# Shaping a minibinder against CarD

The target is the RNA polymerase-binding transcription factor CarD, from Bacillota.

Target sequence: MYKIGDKIVYPMHGAGIIEAIEEREIFEETKPYYIMQIVSEGLQILIPVDKVDDIGVRTIVNQSVIDEMIESLKLPMDVMEKNWNRRYREHLERLKTGDIFEVAKVVKNLILLDRLKGLSTGEKKMLNNARNFIVSEMVLIQDKDKEEILDLINSSVQSEA

Starting binder sequence: QSNYDLEVTFRIPRRDDFLRLLDFAEDNGVDLSPYRNPNYRIVIIPVDDPDDDRDDGDDDALWFVIIRAIRLPSQ

All structures and outcomes here are computed rather than measured, and real binding may differ.

## The paired strand and the loop near CarD's Met12

Is a mutant with R20I, Y40E and I42W a better binder than the starting design, our first baseline? No, it is predicted to be far poorer. The binder's Ile42 forms backbone hydrogen bonds with CarD's Gly42 and Gln44 and rests against its Leu43. Binder Arg20 lies on CarD's Met12, while binder Tyr40 hardly reaches the target. The mutant cannot be placed reliably, so no single mutation can be blamed.

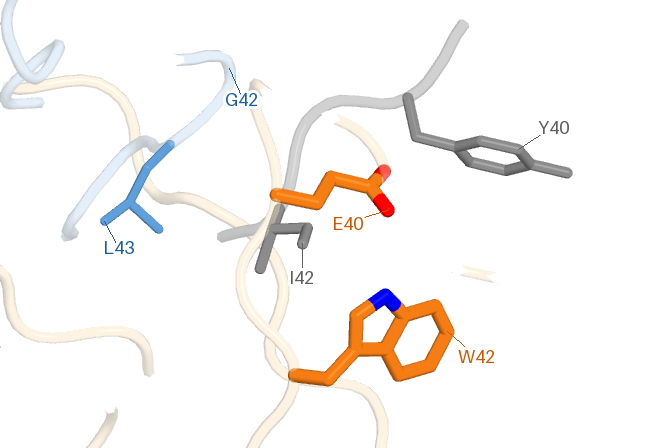
I42W and Y40E are overlaid on the baseline pose near CarD's Gly42 and Leu43, with old side chains gray, new ones orange and target residues blue. Here and below, any dashes link polar atoms that lie close in one sampled model; some don't hold up in repeat predictions, and the text doesn't count them.

True or false: I42N, V43S and I44F together change binding very little? False; predicted binding deteriorates sharply. These residues belong to the binder's second strand, which pairs with a CarD strand and covers its Leu43 and Leu46. No convincing arrangement remains, perhaps because two greasy side chains turn polar while the third grows bulkier.

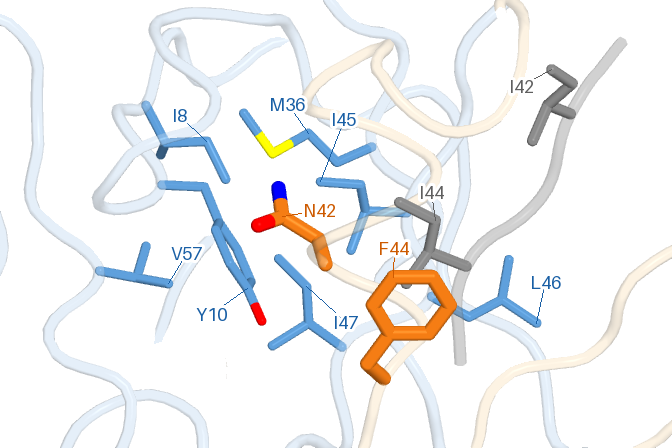
I44F and I42N are shown with CarD's Tyr10, Ile45, Leu46 and Ile47.

Do R20I and D56N leave binding unchanged? Yes, essentially, in the prediction. Binder position 20 trades CarD's Met12 for its Asn129, and position 56 loses a salt bridge to CarD's Lys51. A new bridge from binder Asp27 to target Lys125 may compensate. The baseline stays.

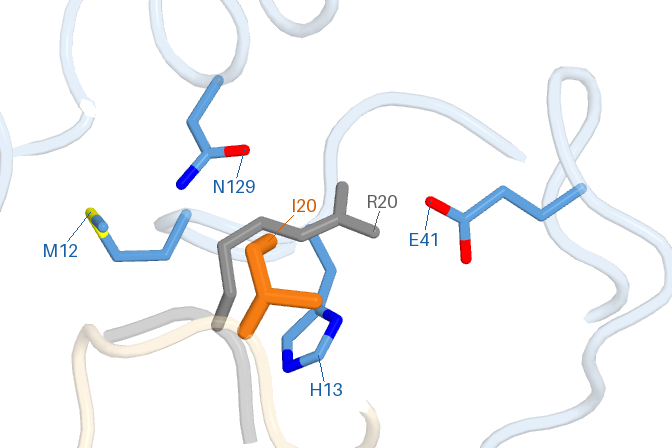
R20I is shown with CarD's Met12, His13 and Asn129.

How do F18Y, I42M and I44V affect affinity? They have no discernible computed effect. Binder position 18 leaves CarD's Ile55 and position 44 leaves its Leu43, but both new strand residues keep their backbone hydrogen bonds. The pairing seems to tolerate these hydrophobic, nonaromatic replacements.

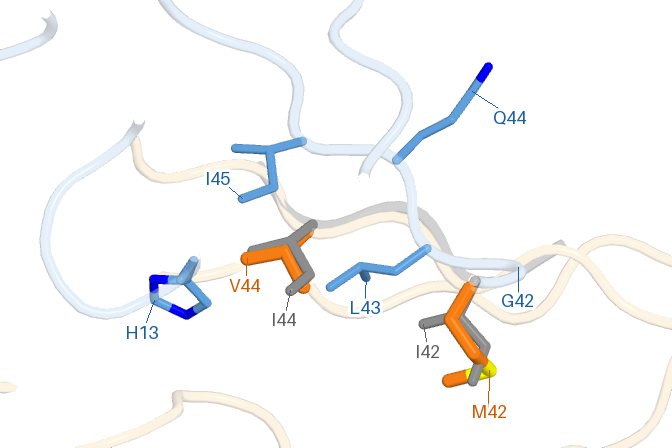
I44V and I42M are shown with CarD's Gly42, Leu43 and Gln44.

Could I42Q, I44Y and F64I cost the binder some grip? Yes, the modelled grip loosens greatly, and the binder's placement becomes uncertain. Two isoleucines that cover CarD's Leu43 are replaced, as is the ring against its Phe27. A polar residue at binder position 42 with an aromatic at 44 again fares badly, though F64I may contribute.

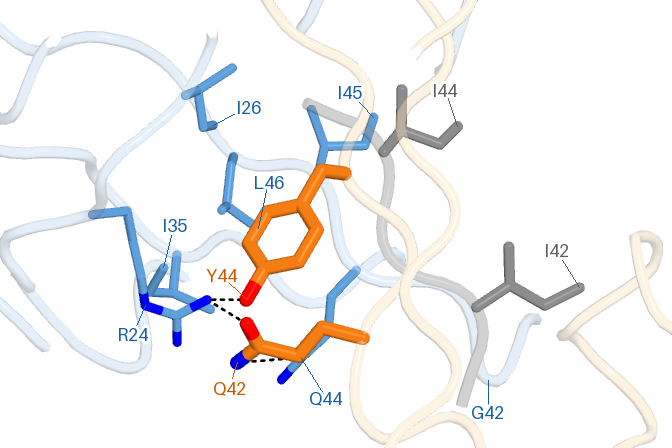
I44Y and I42Q are shown with CarD's Gly42, Gln44, Ile45 and Leu46.

Does R20L alone make a better binder than the baseline? No, the two are predicted to be on par. Like isoleucine, leucine shifts from CarD's Met12 to its Asn129. Simply making this position hydrophobic appears to offer little.

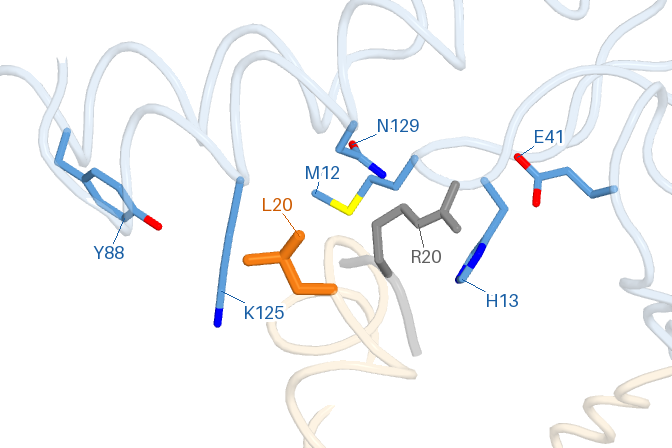
R20L is shown with CarD's Met12, Lys125 and Asn129.

True or false: D17L with R20P makes little difference? False; predicted binding improves greatly, and this mutant becomes the baseline. The binder's Pro20 touches both Met12 and Asn129 of CarD. Binder Leu17 only grazes target Tyr10, where aspartate had no lasting contact. Nearby, binder Phe18 gains CarD's Pro11 and Lys96, and binder Arg14 hydrogen-bonds to the backbone of its Asp54. Proline restricts backbone motion and leucine removes a charge, so either could help seat the loop.

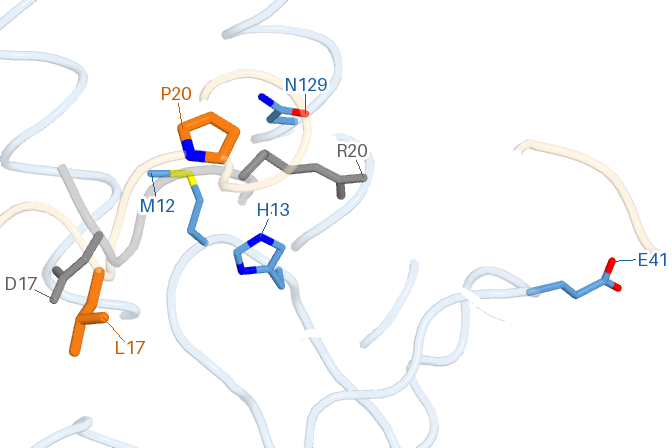
R20P and D17L are shown with CarD's Met12, His13 and Asn129.

## Around CarD's Lys51 and Ile55

Does D48P leave binding unchanged? No, computed binding goes up, and the mutation joins the baseline. Proline lies against CarD's Lys51, as aspartate did, and binder Pro50 regains contact with target Phe27, although contacts with CarD's Asn129 and His13 drop away elsewhere. Proline may hold the end of the strand in a favorable shape.

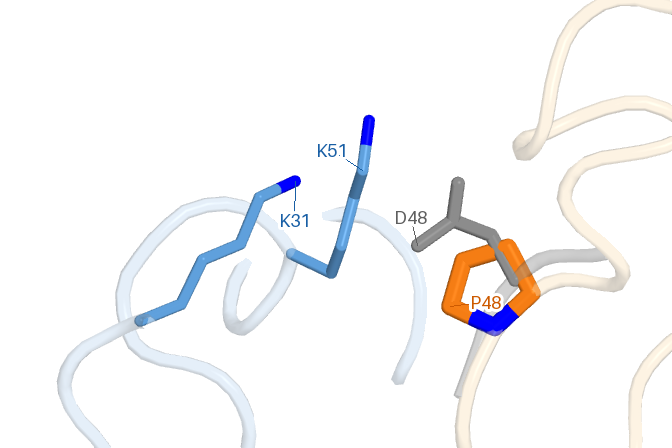
D48P is shown with CarD's Lys31 and Lys51.

What does F18L do to affinity? Nothing discernible in the prediction, so the binder keeps Phe18. Leucine still meets CarD's Pro11 and Lys96 but misses its Ile55, suggesting that an aromatic ring is optional here.

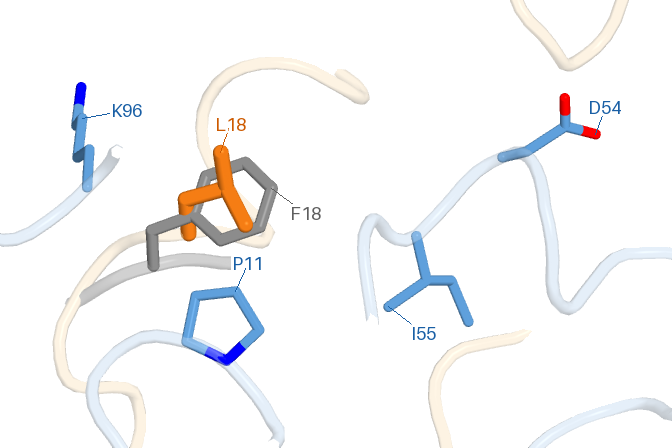
F18L is shown with CarD's Pro11, Ile55 and Lys96.

Could R14L, L22D and I44V weaken the binder's hold? Yes, it is expected to loosen. The binder's Leu14 cannot make arginine's hydrogen bond to CarD's Asp54 backbone, and position 22 gives up a faint contact with target Leu43. Binder Leu21 also parts from CarD's His13. Valine preserves the contacts at position 44 and was tolerated earlier, so the other two mutations are likelier causes.

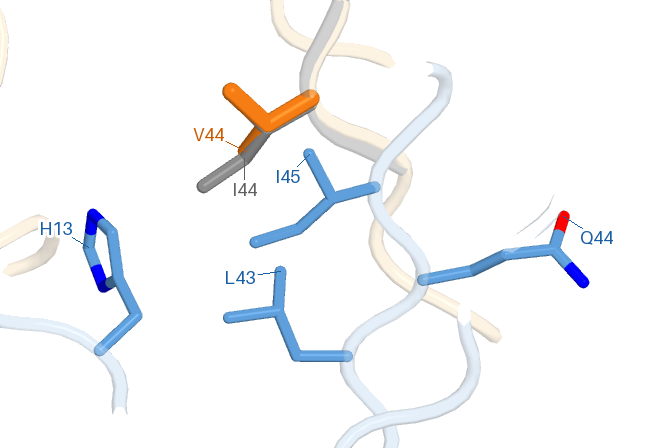
I44V is shown with CarD's His13, Leu43, Gln44 and Ile45.

Is the mutant with D27W, P46I and D56P a better binder? Yes, it is predicted to be, and all three mutations enter the baseline. Unlike proline, the binder's Ile46 has a backbone NH to donate. It hydrogen-bonds with CarD's Leu46 backbone and adds target Tyr10 and Ile47 to the existing Ile55 contact. Binder Pro56 rests on CarD's Lys51 and Asp54, giving up a salt bridge with the first but removing a like charge beside the second. Position 27 loses its bridge to CarD's Lys125. Strand pairing and charge relief are both plausible reasons, and this mutant cannot separate them.

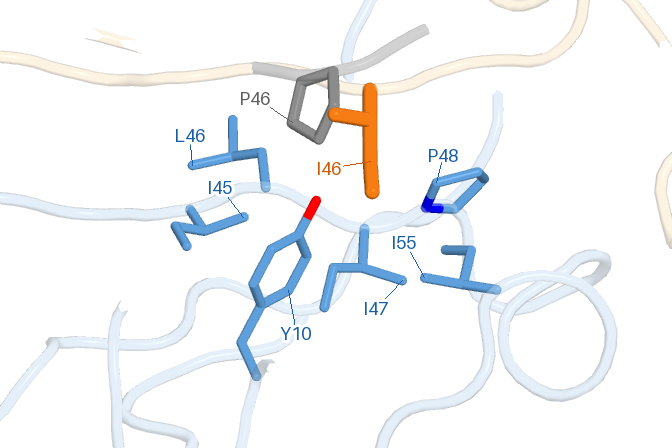
P46I is shown with CarD's Tyr10, Leu46, Ile47 and Ile55.

True or false: L17I and I46V barely alter binding? False; modelled binding deteriorates. Both positions keep their hydrogen bonds, and binder Ile17 even gains CarD's Ile55. However, the binder's shorter Val46 no longer reaches target Tyr10 or Ile47, and binder Ile45 leaves target Tyr33. Thinner packing could be responsible, or isoleucine's branching near the backbone may suit the loop poorly.

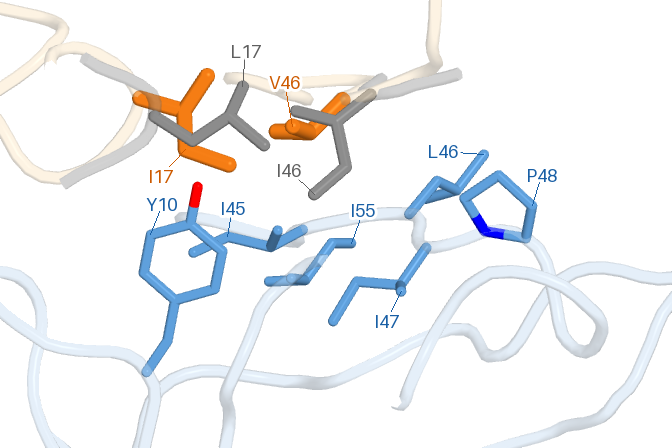
I46V and L17I are shown with CarD's Tyr10, Ile47 and Ile55.

How does affinity respond to F18N, I45T and D55A? Predicted affinity hardly moves, and the baseline stands. The binder's Asn18 covers less of CarD but hydrogen-bonds to the target's Lys96 backbone. Binder Thr45 keeps CarD's Tyr33 and Leu46 while losing its Ile26, and binder Ala55 removes a negative charge near target Asp54. The gains and losses may cancel.

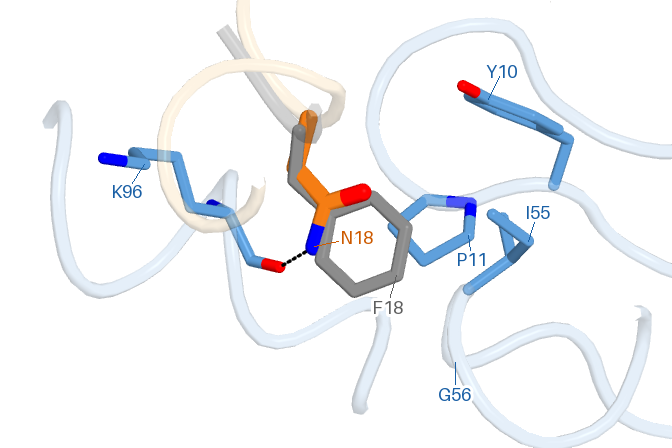
F18N is shown with CarD's Tyr10, Pro11, Ile55 and Lys96.

## CarD's Asp54, Lys125 and hydrophobic patches

Could R14E, D23N and E26V cost the binder some grip? Yes, the predicted grip loosens markedly. The binder's Arg14 hydrogen-bonds to the backbone of CarD's Asp54 and Ile55, whereas glutamate cannot donate those bonds and brings a negative charge toward an acidic residue. Binder Asp23's salt bridge to CarD's Lys125 also goes, along with position 26's slight contact there. Losing polar contacts at both sites probably adds up.

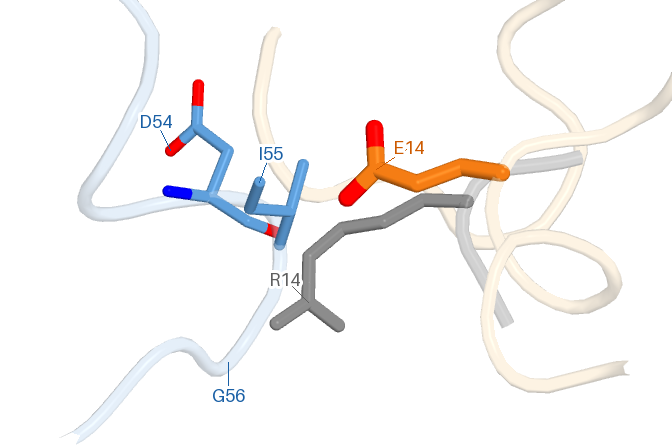
R14E is shown with CarD's Asp54, Ile55 and Gly56.

Might I46P and F64Y loosen the hold on CarD? No, the computed hold stays about the same, and neither is adopted. The binder's Tyr64 still lies against target Phe27. Proline at 46 forfeits the backbone bond to CarD's Leu46 and the packing against its Tyr10 and Ile47, while binder Leu19 gains a hydrogen bond to target His13. The contacts don't readily explain the tie, which cautions against crediting P46I alone for the earlier gain.

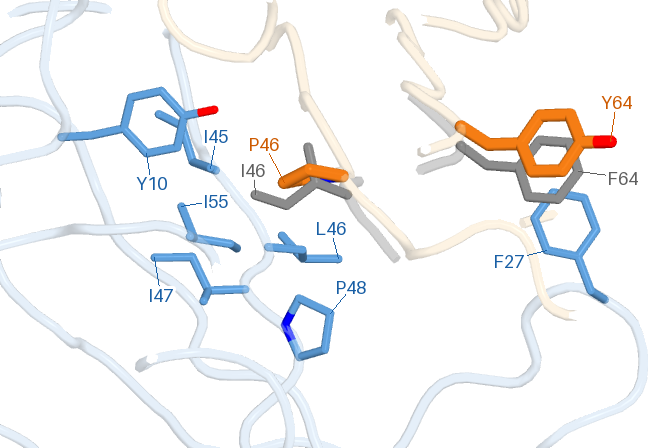
I46P and F64Y are shown with CarD's Tyr10, Phe27, Leu46 and Ile55.

Is the W63V mutant a better binder than the baseline? No, it is predicted to be much poorer. Trp63, on the binder's third strand, spreads its broad ring against CarD's Asp54 and Ile55, while valine makes no lasting contact. Binder Arg14, Phe18 and Ile46 also lose contacts, suggesting that tryptophan supports the surrounding interface. Here a single mutation accounts for the whole drop.

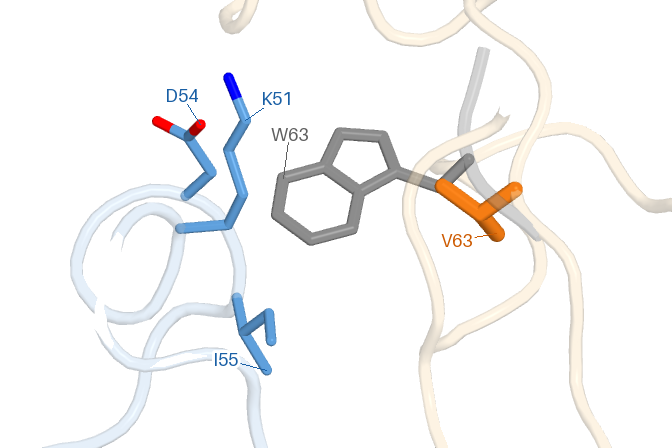
W63V is shown with CarD's Lys51, Asp54 and Ile55.

True or false: F18Y, L21Q and V43R have little effect? False; expected binding deteriorates steeply. The binder's Arg43 still touches CarD's Leu46 and adds a hydrogen bond to its Gln44, but brings positive charge near target Arg24. Binder Gln21 touches CarD's His13 without the former backbone hydrogen bond, and the salt bridge to target Lys125 disappears. Binder Tyr18 retains much of its packing and was tolerated before, which points toward the other two mutations.

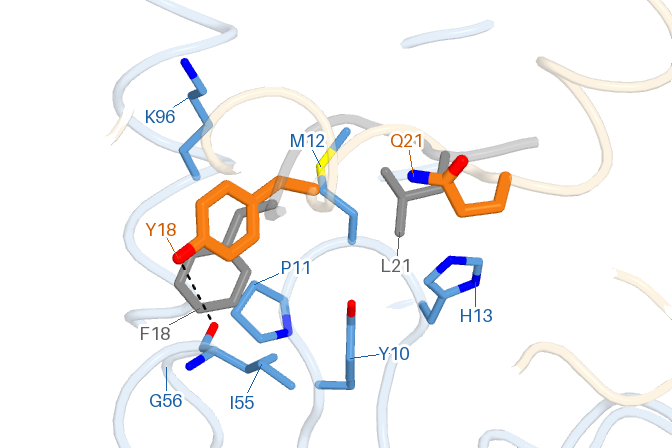
F18Y and L21Q are shown with CarD's Pro11, His13, Ile55 and Lys96.

Do P20R, D23F and G57D leave binding unchanged? No, predicted binding goes down. The binder's Arg20 keeps CarD's Met12 and hydrogen-bonds to its Asn129, but lacks proline's rigidity. Binder Phe23 cannot form the salt bridge with target Lys125, and binder Asp57 puts a like charge against target Asp54, which glycine only brushed. Any of these could contribute.

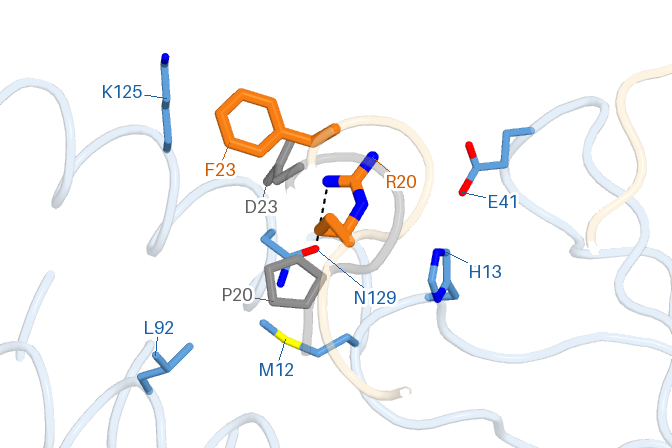
P20R and D23F are shown with CarD's Met12, Lys125 and Asn129.

## The whole interface

The best design overall carries D17L, R20P, D27W, P46I, D48P and D56P, and is predicted to bind far better than the start.

Final binder sequence: QSNYDLEVTFRIPRRDLFLPLLDFAEWNGVDLSPYRNPNYRIVIIIVPDPDDDRDPGDDDALWFVIIRAIRLPSQ

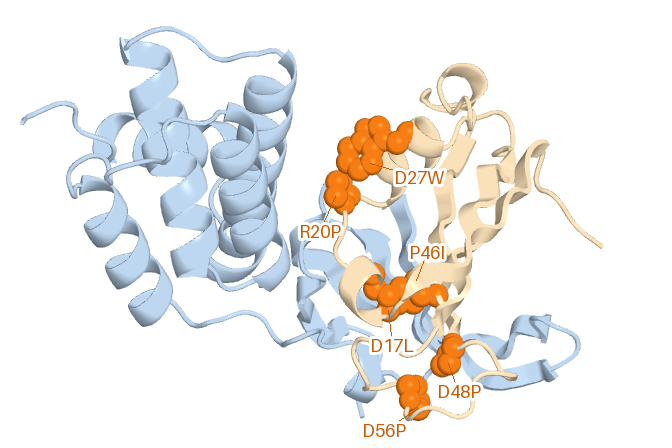
The final complex shows CarD in pale blue and the binder in pale orange, with side chains that differ from the start as orange spheres.

The predictions favor a binder strand that pairs with the backbone of CarD's Gln44 and Leu46 and carries hydrophobic, nonaromatic side chains at binder positions 42 to 44. Isoleucine fits at 46, though proline ties with it when accompanied by F64Y. The clearest single requirement is the binder's large Trp63 against CarD's Asp54 and Ile55.

Around that core, they favor the binder's Leu17 and Pro20 together, Pro48 beside CarD's Lys51, and Pro56 as part of a group with Trp27 and Ile46. Combined mutants also suggest keeping binder Arg14 to donate hydrogen bonds to the target backbone, Leu21 by CarD's His13, and Asp23 opposite CarD's Lys125. Binder position 18 is more forgiving.

The predictions disfavor shrinking binder position 63 to valine, or combining a polar residue at 42 with an aromatic at 44. Less certainly, they argue against adding negative charge near CarD's Asp54 or positive charge near its Arg24.